# Designing a minibinder against aminopyrimidine aminohydrolase

The target is aminopyrimidine aminohydrolase, an enzyme of thiamine salvage. The site is a largely helical surface where glutamates surround a patch of hydrophobic side chains.

Target sequence: MTRFSEILRDRAATIWEQEHQHPFVVELGDGTLPLEKFQWYMKQDYLFLIDFSRVIALAVAKAETLEDMGWFARLLHETLNTEMSLHVSFCKDFGISEDELLATRLSPTTLAYTDHMLSNAHSGTIAEIAATLLPCSWGYAEIGQTLETRGKPMNQPLYCRWIEMYSSTEFGELAEWLRSFMDRTALGLSDAQRDRLTEIFVTNSKYEYLFWDAAYRMEDWSV

Starting binder, 63 residues: MSSSSGSIKELIKEMEELRDKFKAENPGIKDKKELKDRLREPLREKYPGHLLAIARVLQIDKP

Computed backbone of the complex, before any changes:
Amino acid sequence: MTRFSEILRDRAATIWEQEHQHPFVVELGDGTLPLEKFQWYMKQDYLFLIDFSRVIALAVAKAETLEDMGWFARLLHETLNTEMSLHVSFCKDFGISEDELLATRLSPTTLAYTDHMLSNAHSGTIAEIAATLLPCSWGYAEIGQTLETRGKPMNQPLYCRWIEMYSSTEFGELAEWLRSFMDRTALGLSDAQRDRLTEIFVTNSKYEYLFWDAAYRMEDWSV
Amino acid sequence: MSSSSGSIKELIKEMEELRDKFKAENPGIKDKKELKDRLREPLREKYPGHLLAIARVLQIDKP
């Protein structure tokens, strides 16, 4: 029997392939990405992680068992405290101060993506929240592993550090737990409910692509 | 409960001390992937639930 998370992945396959082939991702992997684009990305990702953490907090509140609440609480701690702390420290290594991070404005794409995730988290079921979280978590694990396999850019130690985090066994385990949760929570759902989860997963996969694209263009408000 | 604002940094330093002790006690392990694989289990046993901190500590080759 095919895992529901694999069905979701198949439905977004073209979008995920476009992410892997996006110039930002390719140039990060071969070490040619201009530093200013990576710095722009890091600032927006800081703001993204704040709202991503809020989405996980809503998952804690909406999980149906103490065991699942505990897993989402652990994911919240990993994201809000550990990943965020490492991200701030990593930004300092790139010359981005915490004050600079706090002064960063949401780009149009980051705002749209985070508001979309929060809307799904506030109004949706726990399954819909899992579908919202999964393209980011699993997508990063897949990109990290792909770039690691191609060979890390030895001339760009900080890009190697990014790749090593998201290709790590530990990050992969967090992504796999969320996939397994999606598979379990989809059991017993109607076809209409599964179609809704698919729509959410595909839409969030599109926002992952747009996030890479906005970073590559260093998007700002036209108005 | 004590404040947790610095607890992740302290936890990482503790893990780094274990890593550095392991490296000093096993100078024959030259392969960095093998070193990471050998460190993973002890770190996971001592610090359950801290996967991303462990991932950070296992980035042995970064500058």

At the start, the binder's third helix lays Leu51, Leu52 and Ala55 against this patch, which includes target Met165, Phe171 and Leu174. The second helix supplies salt bridges, and the first touches target Thr82.

All structures and binding effects described here are computed, not measured. Each candidate is compared with the reference, meaning the best design so far, and every swap is in the binder.

## 1. Position 49

Swapping glycine 49 to aspartate makes predicted affinity fall sharply. This loop glycine only grazes target Arg74 and Glu78, and the candidate has no reliable bound structure. The loop may need glycine's flexibility or small size.

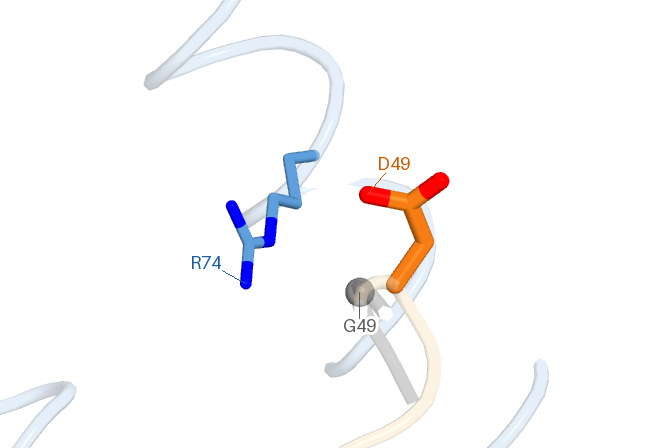
Glycine 49 to aspartate near target Arg74, overlaid on the reference pose, with the old side chain gray, the new one orange and target residues blue. The close-ups each come from a single predicted structure, whose polar contacts are dashed; the text follows the consensus of the predictions, so the two can differ.

## 2. Position 36

With lysine 36 to arginine, predicted affinity is essentially unchanged. Neither side chain keeps a lasting contact with the target from this spot in the second helix, which probably explains the indifference. Lys36 stays.

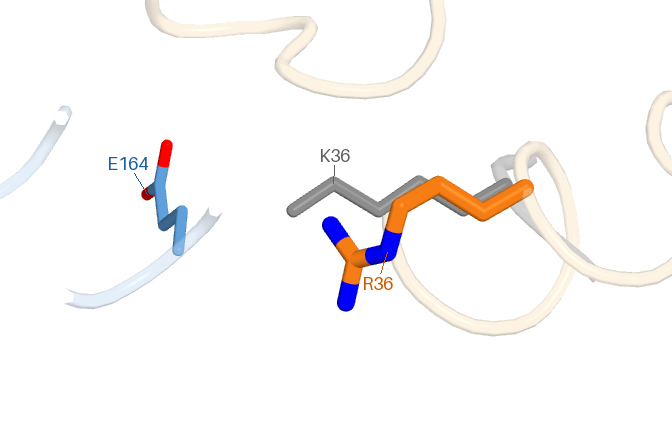
Lysine 36 to arginine, shown with target Glu164.

## 3. Position 40

Changing arginine 40 to histidine brings a large fall in predicted affinity. Arg40 rests against target Thr169 and forms a salt bridge with Glu170. Histidine is shorter and mostly neutral, so it probably cannot keep that bridge, although the candidate's placement is uncertain.

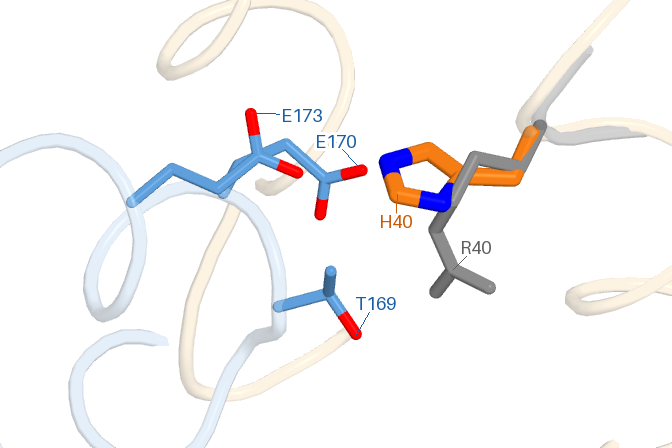
Arginine 40 to histidine on the reference pose, with target Thr169, Glu170 and Glu173.

## 4. Positions 49 and 55

This candidate pairs glycine 49 to lysine with alanine 55 to isoleucine, and predicted affinity falls steeply. No dependable complex emerges. Ala55 sits against target Met165 and Glu170, where a branched side chain may not fit, but losing Gly49 could be enough by itself.

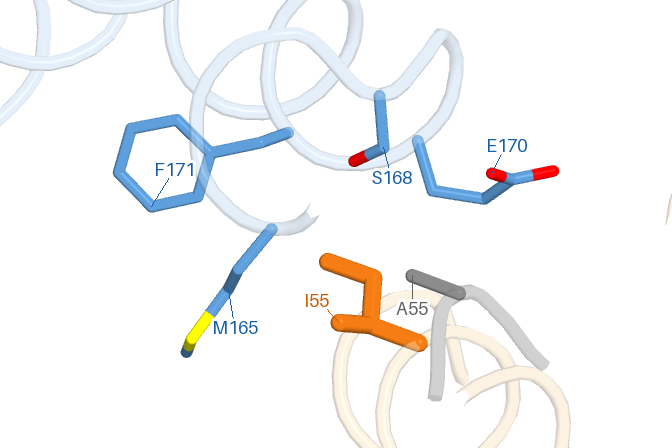
Alanine 55 to isoleucine, with target Met165, Ser168, Glu170 and Phe171.

## 5. Positions 49 and 52

After glycine 49 to tryptophan and leucine 52 to histidine, predicted affinity falls far below the reference. Leu52 nestles among target Glu78, Thr82, Glu83, Phe171 and Leu174, and a polar ring plausibly suits the hydrophobic part of that pocket poorly. The new contacts are unresolved, and the loop swap may share the blame.

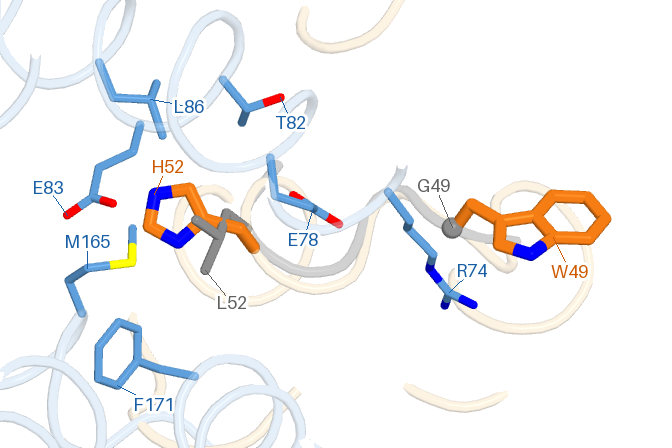
Leucine 52 to histidine and glycine 49 to tryptophan on the reference pose, with target Arg74, Glu78, Thr82 and Phe171.

## 6. Positions 52 and 58

Combining leucine 52 to tyrosine with leucine 58 to tyrosine makes predicted affinity fall heavily. The binder can no longer be placed with confidence. Leu58 merely brushes target Glu170, so crowding of the Leu52 pocket by a larger, hydroxyl-bearing ring is the likelier cause, though the swaps are not separated.

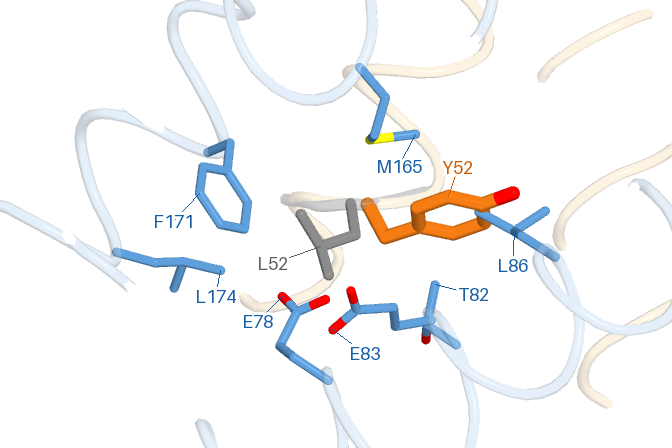
Leucine 52 to tyrosine on the reference pose, with target Glu78, Thr82, Phe171 and Leu174.

## 7. Positions 50, 51 and 58

The swaps are histidine 50 to alanine, leucine 51 to histidine and leucine 58 to lysine. Predicted affinity falls sharply, leaving no convincing bound arrangement. His50 and Leu58 hardly meet the target, whereas Leu51 lies against target Glu170 and Leu174 and hydrogen-bonds to Glu78 through its backbone. Losing its hydrophobic side chain may matter most.

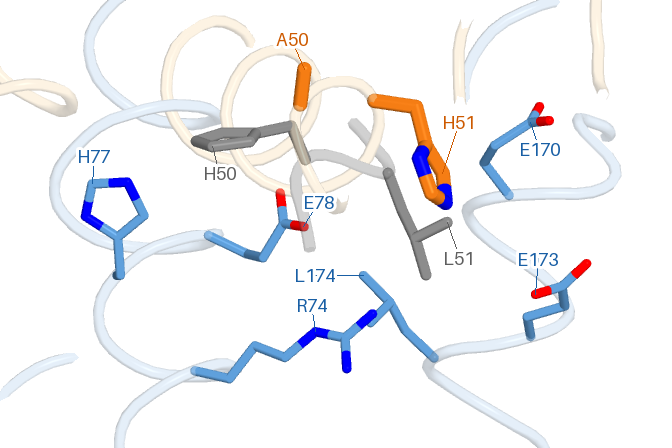
Leucine 51 to histidine and histidine 50 to alanine on the reference pose, with target His77, Glu78, Glu170 and Leu174.

## 8. Positions 6, 44 and 59

Together, glycine 6 to serine, arginine 44 to lysine and glutamine 59 to phenylalanine produce a large fall in predicted affinity. Gly6 has no stable target contact, but Arg44 forms salt bridges with target Glu170 and Glu173, and Gln59 hydrogen-bonds to the backbone of target Arg161 while leaning on Glu164. Lysine may span the acids less well, and phenylalanine's side chain cannot make that hydrogen bond. Either could contribute, but there is no reliable structure to show it.

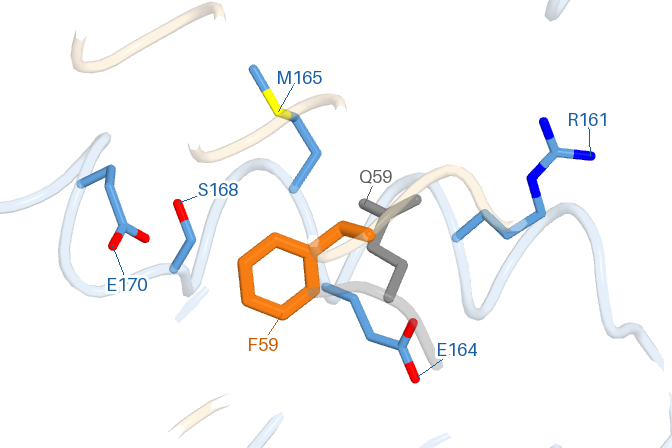
Glutamine 59 to phenylalanine, with target Arg161, Glu164 and Met165.

## 9. Positions 49, 50 and 54

This candidate carries glycine 49 to glutamate, histidine 50 to asparagine and isoleucine 54 to arginine. Its predicted affinity falls steeply, and its position on the target is unclear. Ile54 had rested on target Glu170. Arginine might pair with that acid, but any benefit is outweighed, perhaps by the loss of Gly49.

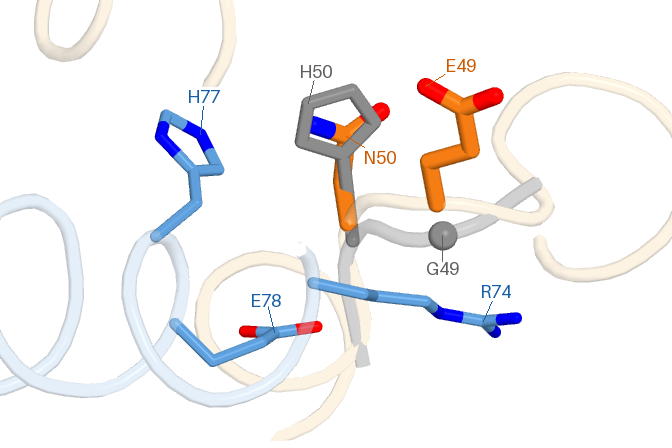
Glycine 49 to glutamate and histidine 50 to asparagine on the reference pose, with target Arg74, His77 and Glu78.

## 10. Position 8

On swapping isoleucine 8 to valine, predicted affinity rises. Ile8 touches only target Thr82, while Val8 also reaches Asn81 and Ser85, suggesting that the smaller side chain lets the first helix settle closer. The gain comes despite binder Lys9 now approaching the like-charged target Lys92. This candidate becomes the reference.

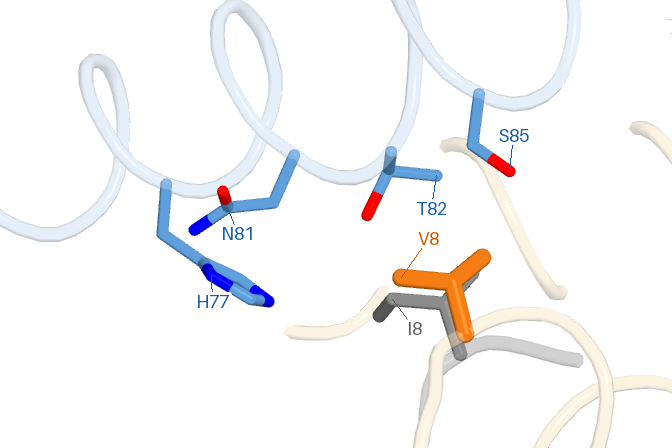
Isoleucine 8 to valine, with target Asn81, Thr82 and Ser85.

## 11. Positions 50 and 54

Histidine 50 to asparagine comes with isoleucine 54 to valine, and predicted affinity rises. Where His50 only skimmed target His77 and Glu78, Asn50 hydrogen-bonds to His77. Val54 keeps the contact with target Glu170, while Val8 loses target Ser85. The new bond is a plausible cause, though neither swap is tested alone, and the result suggests Asn50 was not the problem in candidate 9. Both swaps join Val8 in the reference.

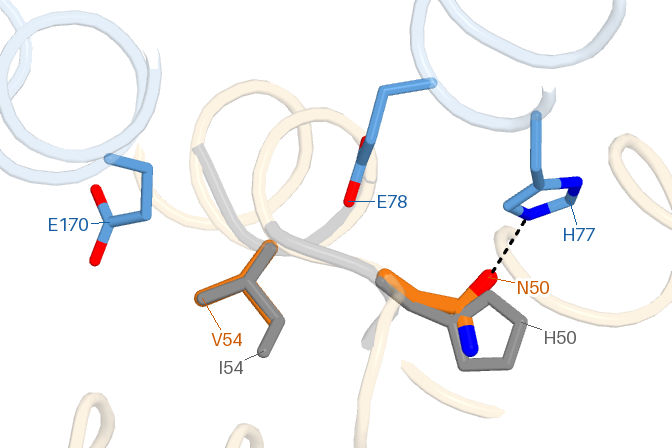
Histidine 50 to asparagine and isoleucine 54 to valine, with target His77, Glu78 and Glu170.

## 12. Positions 51, 52 and 59

With leucine 51 to tyrosine, leucine 52 to alanine and glutamine 59 to arginine, predicted affinity falls a long way. The complex is too uncertain to interpret, and each swap is suspect. Alanine could leave a gap beside target Phe171, tyrosine could crowd Leu174, and arginine would bring positive charge near Arg161.

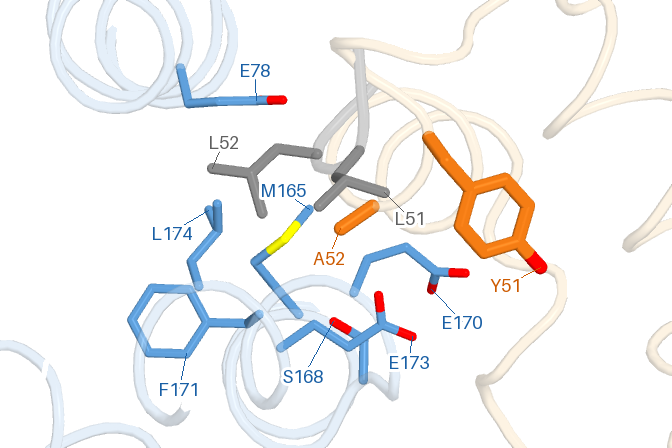
Leucine 52 to alanine and leucine 51 to tyrosine on the reference pose, with target Glu78, Glu170, Phe171 and Leu174.

## 13. Positions 50 and 58

Swapping asparagine 50 to glutamine and leucine 58 to isoleucine causes a steep fall in predicted affinity. Gln50 keeps the hydrogen bond to target His77, adds one to Thr82 and gains a backbone bond to Glu78, while residue 58 still just grazes Glu170. Elsewhere, Val54 loses target Glu170, and Gln59 loses its bond to target Arg161. The extra loop bonds may come at the cost of seating the third helix.

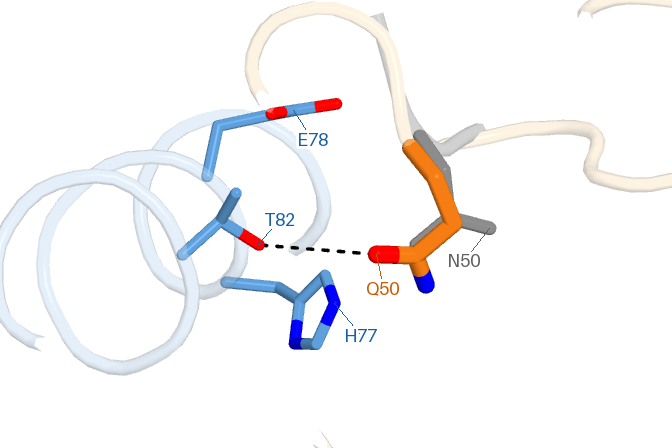
Asparagine 50 to glutamine, with target His77, Glu78 and Thr82.

## 14. Position 52

The only swap is leucine 52 to valine, and predicted affinity falls sharply. No trustworthy pose remains. Valine is hydrophobic but shorter, and may not fill the space between target Thr82, Phe171 and Leu174. Alongside the histidine, tyrosine and alanine candidates, this suggests a pocket that selects for leucine's size and shape.

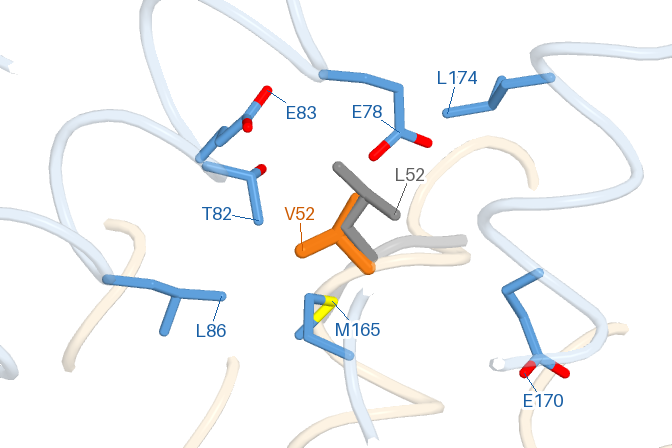
Leucine 52 to valine on the reference pose, with target Glu78, Thr82, Met165 and Leu174.

## 15. Positions 23, 41 and 56

This candidate combines lysine 23 to methionine, glutamate 41 to valine and arginine 56 to histidine. Predicted affinity rises. Positions 23 and 41 have no persistent target contact before or after. His56 still rests on target Leu86 but removes the positive charge that Arg56 held near target Arg161, and binder Asp61 gains a salt bridge with target Lys152. Reduced repulsion is a reasonable explanation, although no swap is isolated. All three are kept.

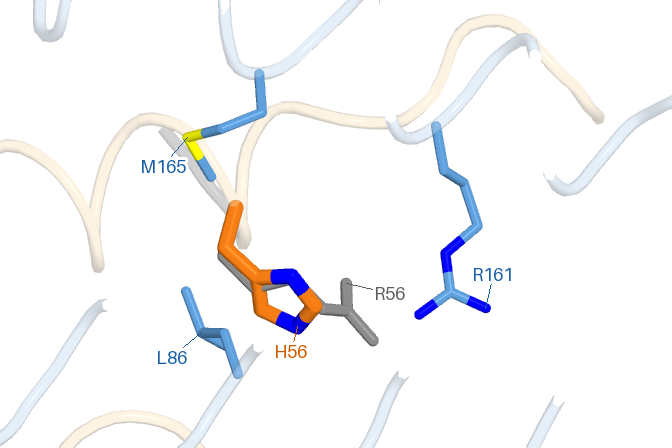
Arginine 56 to histidine, with target Leu86, Arg161 and Met165.

## The resulting design

Candidate 15 is the best overall, with predicted affinity far above the start and a confidently modelled interface. It carries Val8, Met23, Val41, Asn50, Val54 and His56.

Final sequence: MSSSSGSVKELIKEMEELRDKFMAENPGIKDKKELKDRLRVPLREKYPGNLLAVAHVLQIDKP

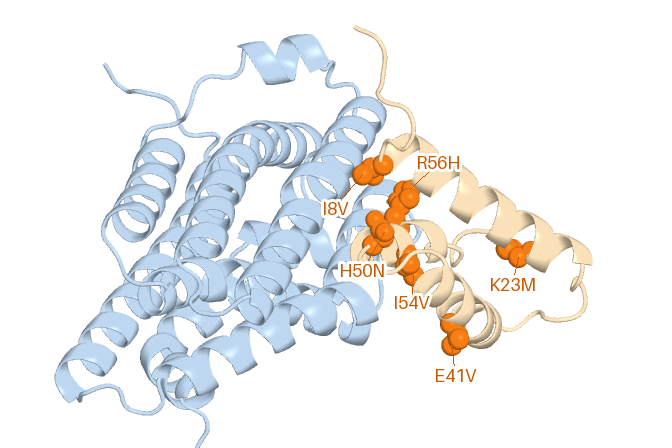
The final complex, with the target pale blue, the binder pale orange and side chains that differ from the start as orange spheres.

## What the target wants

The predictions favor a closely fitted hydrophobic face on the binder's third helix. Leucine at 52 has the clearest support, while the case for Leu51 and a small Ala55 rests on contacts and combined swaps. Around that face, they favor arginines at 40 and 44 for the acidic patch at target Glu170 and Glu173, and amides at 50 and 59, with asparagine reaching target His77 and glutamine the backbone of Arg161. Valine suits position 8, and the best model also has valine at 54, a mostly neutral histidine at 56 and Asp61 paired with target Lys152.

They argue against replacing Gly49, resizing Leu52 or giving up the Arg40 salt bridge, and more tentatively against positive charge near target Arg161. Extra hydrogen bonds in the loop appear not to pay when the third helix loses contacts.